The target is an NAD(P)-binding protein.

Target sequence: MMAFVNLVESSLPYLRKSKAPAIVSVSSVSGREIDFTASGPYGAFKVAVTHYTQQLAYTLAPEGIRSNSVSPGNTFFEGSVWDDAKRNNPELYNKALALNPMKRMATPEEIANAVVFLASPASSFTSGTNLVVDGALTKGVQL

Starting binder sequence: MSVEIVAKDFDVELPDDTIDIEMYVLKLDDGNYVAVIGIYPKKDEESDKAFKKLISEVIEKFES

Folding the sequences together gives this model.
Amino acid sequence: MMAFVNLVESSLPYLRKSKAPAIVSVSSVSGREIDFTASGPYGAFKVAVTHYTQQLAYTLAPEGIRSNSVSPGNTFFEGSVWDDAKRNNPELYNKALALNPMKRMATPEEIANAVVFLASPASSFTSGTNLVVDGALTKGVQL
Amino acid sequence: MSVEIVAKDFDVELPDDTIDIEMYVLKLDDGNYVAVIGIYPKKDEESDKAFKKLISEVIEKFES
Repeated sequence: MMAFVNLVESSLPYLRKSKAPAIVSVSSVSGREIDFTASGPYGAFKVAVTHYTQQLAYTLAPEGIRSNSVSPGNTFFEGSVWDDAKRNNPELYNKALALNPMKRMATPEEIANAVVFLASPASSFTSGTNLVVDGALTKGVQL
Repeated sequence: MSVEIVAKDFDVELPDDTIDIEMYVLKLDDGNYVAVIGIYPKKDEESDKAFKKLISEVIEKFES
């Protein structure tokens, strides 16, 4: 966590020059639900990222700096672990697809759309949120 | 609009062998600066690949 804190502090001189500054931290749905494929403390660390991102929203609001997180689910692209699984472990790949009610994984472009939205003035009054981009894969209710 | 990466994770000491963290500070032509941060386990090559792919898509969207 100290490295995350230190990186955020290193960004502040640049963000303070900004007309509409924003921080977008990439978390994971593993920070919302237990993921058996995640190693060790991964999910716990992602929860901490999500929490600190939301705390930054409160502390940086007087400076007009917004802070939000994006929590992606499974993402497919050429060369990804899921691309490899599609070829070499199709049972696993098809099981992962079936778990998603949309029956597919996100593209990197779909995740990028969420990041661009949170980084842009289009979300000028959005701060301290965690935007889940998983096609309703996870069942946790966000309160 | 053009996008310039004005800072990356060079400017900080990172933790040792458990966590990788990458930050891109993007300067946009409209006078905006935004920070996009990825944090994942150090040996997680898939997360690193996914984050780098995501950053390229974000830059493309700002530049389109």

All structures and binding effects described here are computed predictions, not measurements.

Mutant 1. With the starting binder as the template, indicate whether combining N32D, Y33G, A35N and V58I raises, lowers or preserves predicted binding.

Result: Lowers it sharply. In the template, binder Asn32, Tyr33 and Ala35 hydrogen-bond the third strand to the target between Ser18 and Val24, while Val58 on the binder's helix meets target Ala112 and Val115. The mutant cannot be placed reliably. Losing the Tyr33 ring may loosen the strand, but no single replacement can be blamed.

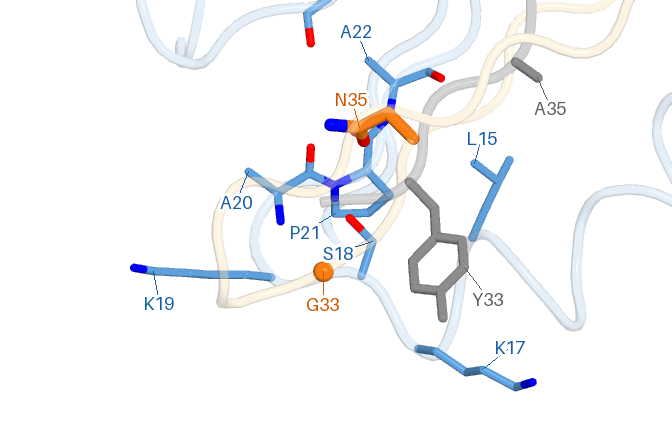
Y33G and A35N overlaid on the template's pose near target Leu15, Ser18 and Ala22, with old side chains gray, new ones orange and target residues blue. The close-ups each come from a single predicted structure, whose polar contacts are dashed; the text follows the consensus of the predictions, so the two can differ.

Mutant 2. Is complex formation predicted to be favored or disfavored by V58L?

Result: Disfavored. Binder Leu58 touches target Ala112 and Val115 as valine does, but binder Val36 loses target Val115 and binder Leu54 loses target Val26. The longer side chain may crowd its neighbors off this hydrophobic patch.

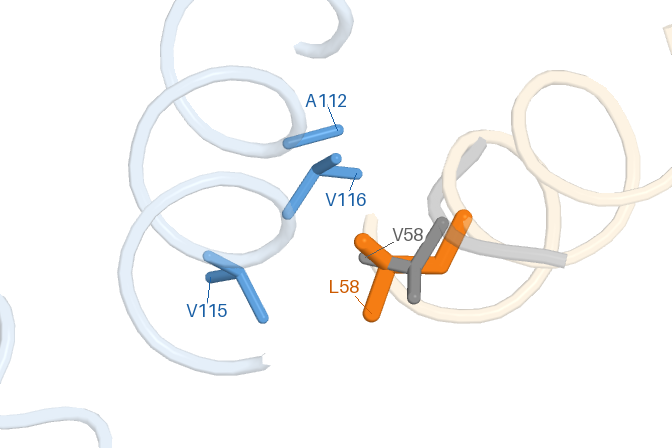
V58L beside target Ala112, Val115 and Val116.

Mutant 3. Should the mutant with I19Y, D30E, V34F and I37Q be considered a predicted downgrade from the template?

Result: Yes, a downgrade. Binder Tyr19 and Glu30 gain hydrogen bonds with target Tyr42 and Lys19, respectively, and binder Phe34 adds target Ala22. On the third strand, Gln37 trades hydrophobic contact with target Ile23 for a hydrogen bond to Ser25. These changes are mostly gains and do not explain the decline.

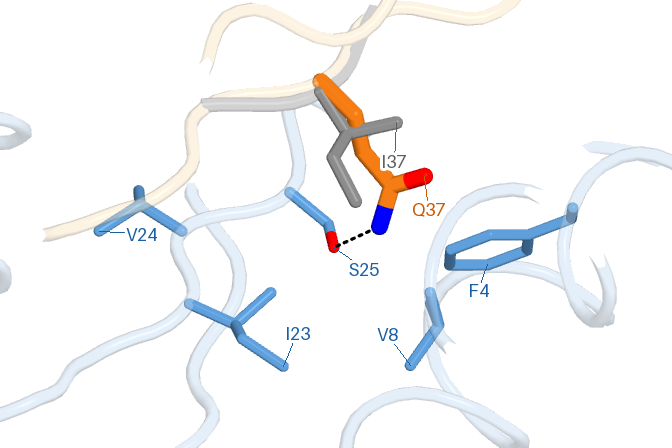
I37Q among target Phe4, Ile23 and Ser25.

Mutant 4. D30L, N32D, Y33R and I39V: keep or toss, for predicted binding?

Result: Toss; expected binding is far weaker. In the template, Tyr33 lies against target Tyr14 and Leu15, and binder Ile39 against target Phe4, Phe45 and Val49. No dependable complex emerges for the mutant. Like mutant 1, it carries N32D and loses Tyr33, suggesting that the start of the third strand is sensitive.

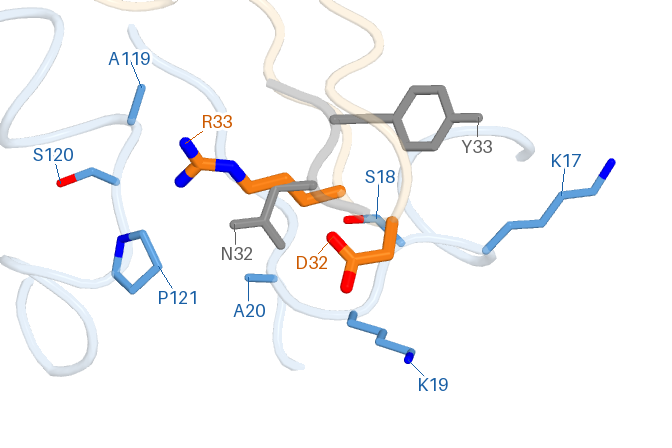
Y33R and N32D near target Lys17, Ser18, Lys19 and Ala20.

Mutant 5. Indicate whether combining V6I, P15D, V34F and I39E raises, lowers or preserves modelled binding.

Result: Preserves it, so the template stays. Binder Ile6 still meets target Tyr14, binder Asp15 makes no lasting contact, and binder Phe34 adds target Ala22. Binder Glu39 loses target Phe45 but retains Phe4 and Val49, perhaps through its nonpolar stem. Binder Tyr33 also slips off target Tyr14 and Leu15, so gains and losses may cancel.

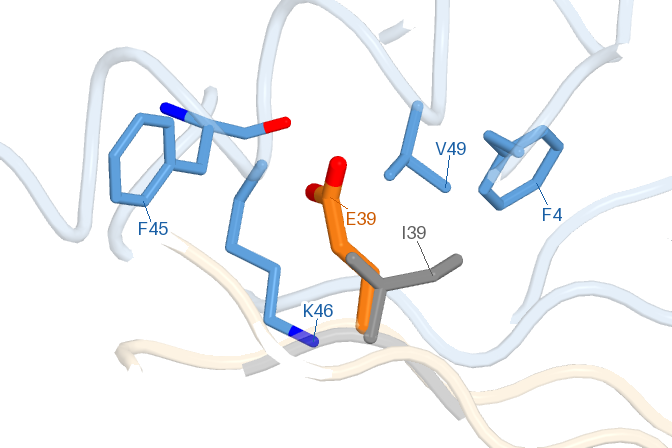
I39E among target Phe4, Phe45, Lys46 and Val49.

Mutant 6. Is complex formation expected to be favored or disfavored by Y33D?

Result: Disfavored. Binder Asp33 keeps the backbone hydrogen bond to target Ser18 and adds one to Ala22, but gives up the ring's contacts with target Tyr14, Leu15 and Lys17. Since mutant 5 tolerates losing some of these, the cost may also reflect putting a short, charged side chain beside a largely nonpolar surface.

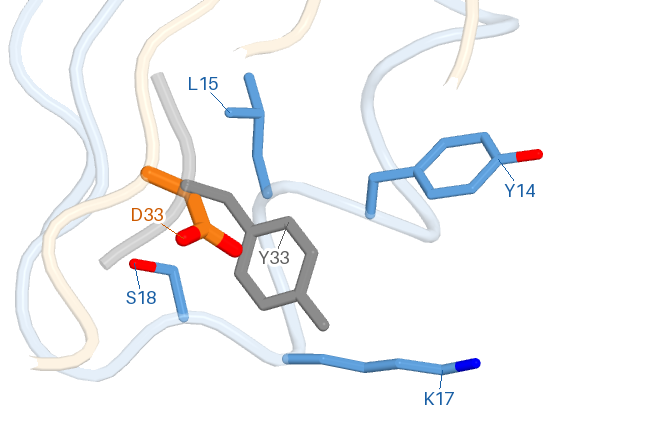
Y33D beside target Tyr14, Leu15, Lys17 and Ser18.

Mutant 7. Should I39V be considered a predicted downgrade from the template?

Result: No, essentially a lateral move, and it is not carried forward. The smaller binder Val39 loses target Phe45 while retaining Phe4, Val49 and its backbone hydrogen bond to target Lys46. As in mutant 5, reaching Phe45 from here appears dispensable.

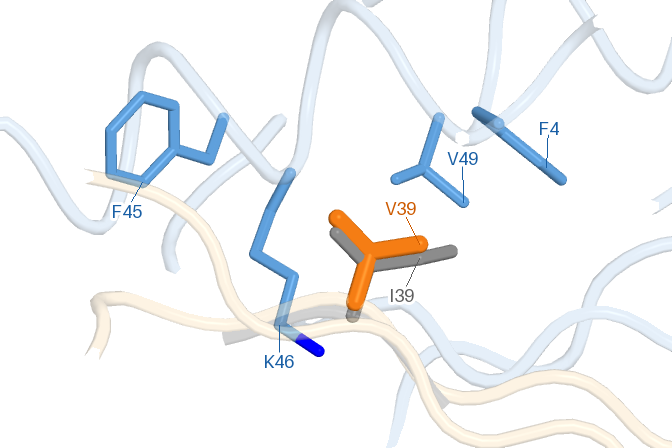
I39V among target Phe4, Phe45, Lys46 and Val49.

Mutant 8. V36A, E57Q, K61L and F62G: keep or toss?

Result: Toss; predicted binding worsens. Near the end of the binder's helix, Leu61 cannot form lysine's salt bridge to target Glu109 or hydrogen bond to Asn113. Binder Gly62 loses target Val116 and binder Ala36 loses target Val115, whereas Gln57 keeps its partners. Both polar and hydrophobic losses could contribute.

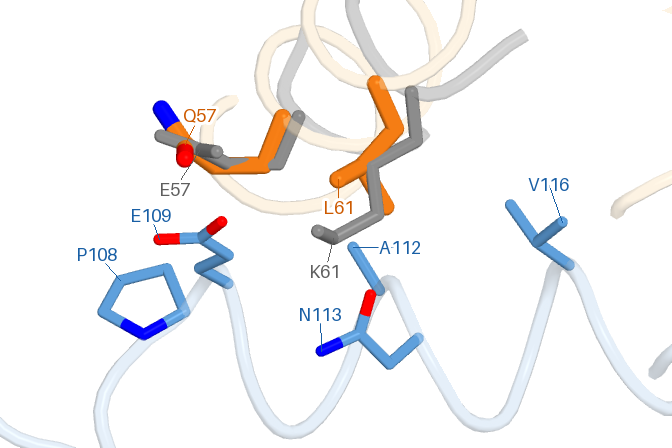
K61L and E57Q facing target Pro108, Glu109, Asn113 and Val116.

Mutant 9. Indicate whether combining V12I, D30L, D44G and L54G raises, lowers or preserves computed binding.

Result: Lowers it greatly. Binder Leu54 nestles among target Val26, Ile111, Ala112 and Val115, whereas Gly54 only grazes Ala112. Binder Ile12 retains target Leu7, and the replaced loop aspartates have little contact to lose. L54G is the likeliest cause, though not isolated, since glycine both vacates the pocket and tends to destabilize helices.

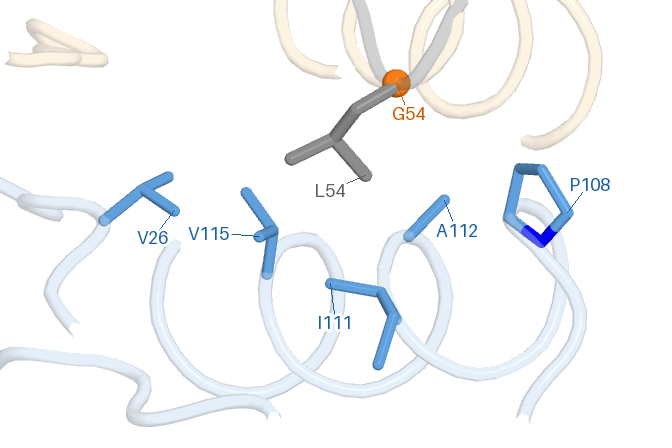
L54G among target Val26, Ile111, Ala112 and Val115.

Mutant 10. Is complex formation predicted to be favored or disfavored by I19Y, D30W, N32L and I37M together?

Result: Disfavored. Binder Leu32 adds contact with target Lys19 and Pro121 but lacks asparagine's hydrogen bond to the Ala20 backbone. Binder Met37 exchanges target Ile23 for Val8 and Ser25, while binder Tyr19 and Trp30 gain nothing from their bulk. The missing bond may matter, although I19Y also appears in the poorer mutant 3.

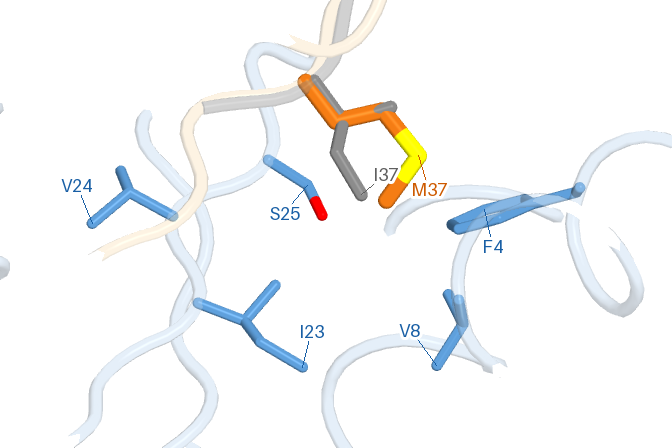
I37M among target Phe4, Val8, Ile23 and Ser25.

Mutant 11. Should I37N be considered a downgrade in predicted binding?

Result: No, it is about level, and the template keeps Ile37. Binder Asn37 loses target Ile23 but hydrogen-bonds to Ser25, preserving backbone pairing with target Val24 and Val26. The polar bond may offset the lost packing. Gln37 makes the same contacts in mutant 3, hinting that the decline there arises elsewhere.

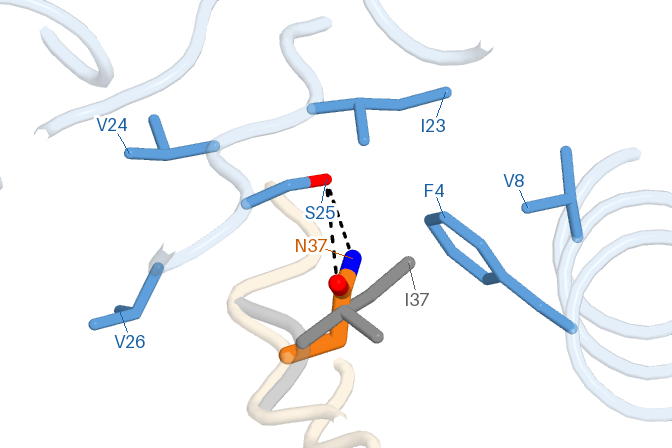
I37N beside target Phe4, Ile23, Val24, Ser25 and Val26.

Mutant 12. D11E: keep or toss?

Result: Keep; predicted binding improves, and this mutant becomes the template. On the binder's first strand, Asp11 makes no lasting contact, but Glu11 reaches target Ala3 and Leu7. Nearby, binder Asp9 also meets Leu7, and binder Glu13 hydrogen-bonds to the backbone of target Met1 and Ala3. With charge unchanged, the extra methylene probably helps the strand settle against the target's first helix.

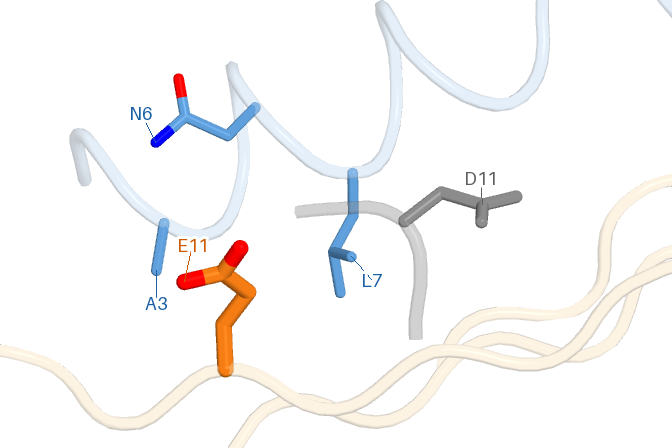
D11E near target Ala3, Asn6 and Leu7, with the earlier binder overlaid on the mutant's pose.

Mutant 13. Indicate whether combining E22Q, D30H, V34N and E57D raises, lowers or preserves predicted binding.

Result: Lowers it steeply. The template's Glu22 and Asp30 only brush the target, while its Val34 contacts target Ala119 and its Glu57 contacts target Pro108. The mutant's placement is too uncertain for contacts to supply an explanation. Asparagine suits strands less than valine does, and aspartate suits helices less than glutamate, which may contribute.

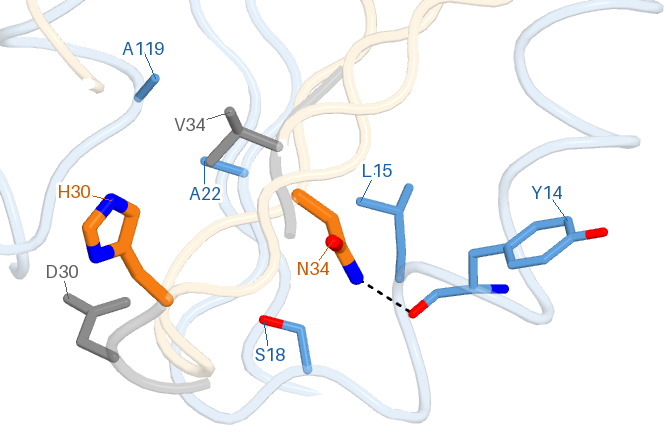
V34N and D30H with target Ser18, Ala22 and Ala119.

Mutant 14. Is complex formation expected to be favored or disfavored by E22K, A50L, K61S and F62Q together?

Result: Disfavored. Binder Leu50 adds target Pro72, Thr75 and Pro108, and binder Lys22 stays peripheral. However, binder Ser61 forfeits the bonds to target Glu109 and Asn113, Gln62 on the same helix scarcely reaches target Val116, and binder Glu11 disengages. As in mutant 8, losing Lys61 and Phe62 together seems costly.

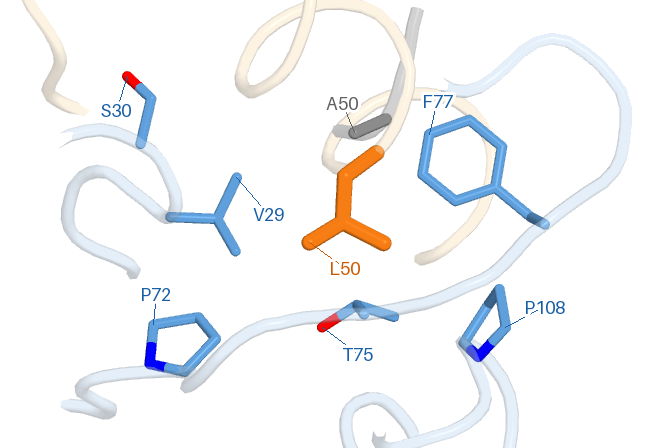
A50L among target Val29, Pro72, Thr75, Phe77 and Pro108.

Mutant 15. Should the mutant with V3S, I19D, M23A and L54I be considered a predicted downgrade?

Result: Yes, a downgrade. On the binder's second strand, Asp19 loses target Tyr42 and Ala23 loses target Ser11. Binder Ile54, branched closer to its backbone than leucine, swaps target Val26 and Val115 for Val29 and Pro108. Binder Ser3 stays off the interface, and Glu11 leaves it. The cost could be spread over several sites.

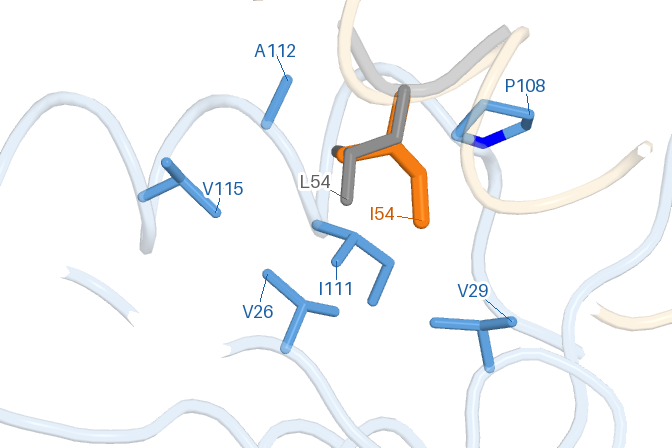
L54I among target Val26, Val29, Pro108 and Val115.

Mutant 16. E11M: keep or toss?

Result: Either; predicted binding is essentially unaffected, and the template retains Glu11. Binder Met11 keeps target Ala3 and Leu7 and adds Asn6. That a neutral side chain matches glutamate, while aspartate trails, suggests that reach matters more than charge here.

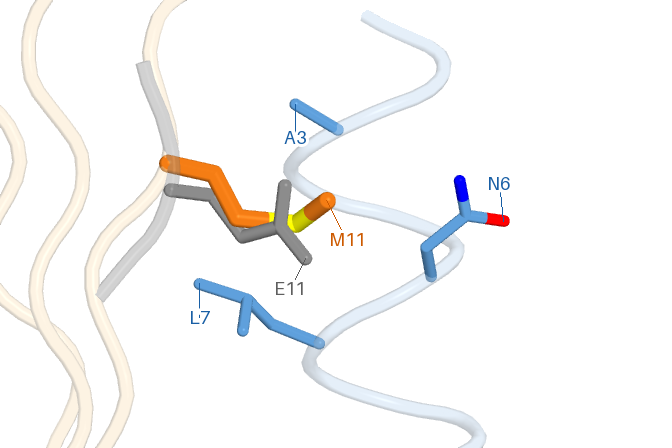
E11M beside target Ala3, Asn6 and Leu7.

Mutant 17. Indicate whether combining P41V, E46D, F51H and L54I raises, lowers or preserves modelled binding.

Result: Lowers it severely. Binder Val41 and Asp46 keep their partners, and His51 loses only a faint contact. Binder Ile54, however, loses target Val26, Ala112 and Val115, and binder Ile39 loses backbone pairing with target Val26 and Ser28. As in mutant 15, isoleucine seems a poor fit at position 54, though it is not tested alone.

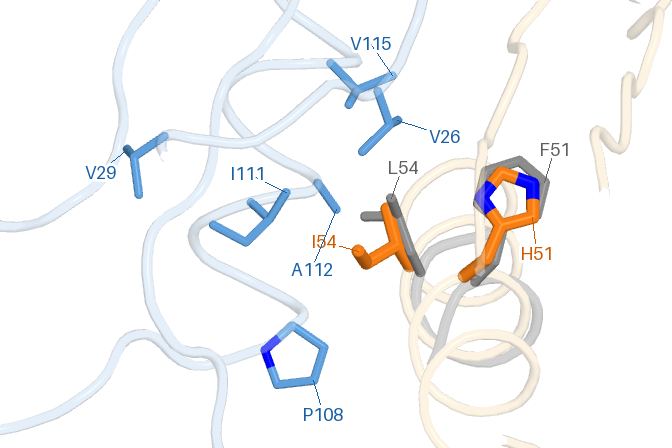
L54I and F51H near target Val26, Val29, Ile111 and Val115.

Mutant 18. Is complex formation predicted to be favored or disfavored by E13R?

Result: Neither, so the template stays. Binder Arg13 still touches target Ala3 but loses glutamate's hydrogen bonds to the backbone of target Met1 and Ala3. Those bonds apparently bring little net benefit, perhaps because water competes for them.

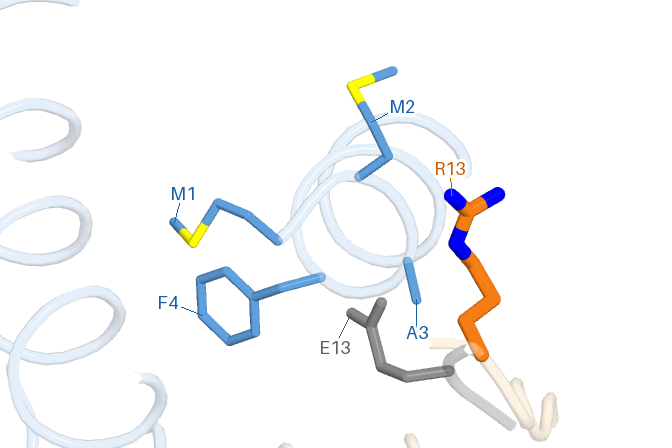
E13R beside target Met1, Met2, Ala3 and Phe4.

Mutant 19. Should the mutant with D9K, E13D, V34I and E46S be considered a predicted downgrade?

Result: No, an upgrade, and all four replacements enter the template. Binder Asp13 hydrogen-bonds to the target backbone from Met1 through Phe4 and touches target Phe45, as does binder Leu14. Binder Lys9 and Ile34 retain target Leu7 and Ala119, respectively, while binder Ser46 touches target Val81 without the former hydrogen bond. The short carboxylate of Asp13 plausibly caps the target's first helix better than glutamate can, but its contribution is not isolated.

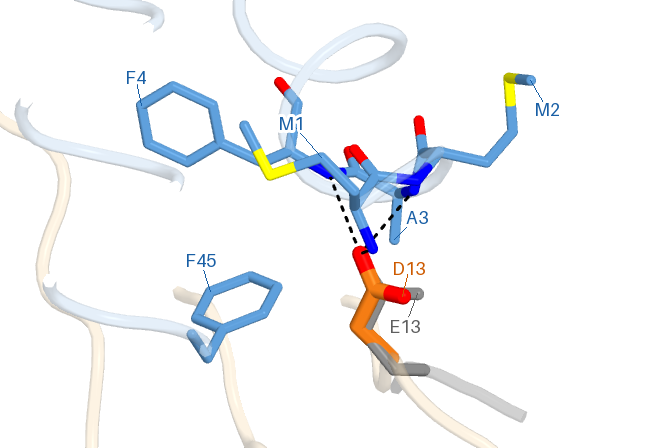
E13D beside target Met1, Met2, Ala3, Phe4 and Phe45.

The best design overall is mutant 19, which carries D9K, D11E, E13D, V34I and E46S. Its interface is modelled confidently, and its predicted binding is far better than the starting binder's.

Final sequence: MSVEIVAKKFEVDLPDDTIDIEMYVLKLDDGNYIAVIGIYPKKDESSDKAFKKLISEVIEKFES

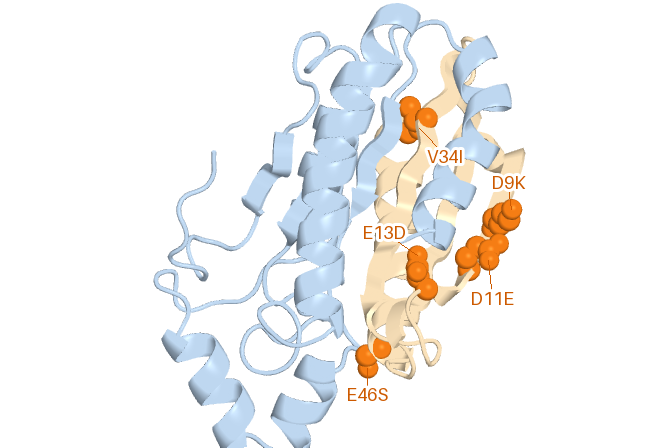
The whole final complex, with the target pale blue, the binder pale orange and side chains that differ from the start as orange spheres.

The predictions favor a binder whose third strand pairs with the target's backbone from Ala22 to Ser28, through binder positions 35, 37 and 39. Side chains have some freedom here, with asparagine tolerated at 37 and valine at 39. Earlier in that strand, they favor the ring of Tyr33 and, less certainly, the hydrogen-bonding Asn32 and a hydrophobic residue at 34.

On the binder's helix, they favor compact Val58 against target Ala112 and Val115. Combined replacements also point to Leu54 in the adjoining hydrophobic pocket, Lys61 paired with target Glu109, and Phe62 against target Val116. On the first strand, they favor a long side chain at 11 to reach target Ala3 and Leu7, and probably aspartate at 13 to accept hydrogen bonds from the target's amino terminus.

The predictions argue most directly against aspartate at binder position 33 and leucine at 58. They also suggest avoiding glycine or isoleucine at 54, and the joint loss of Lys61 and Phe62.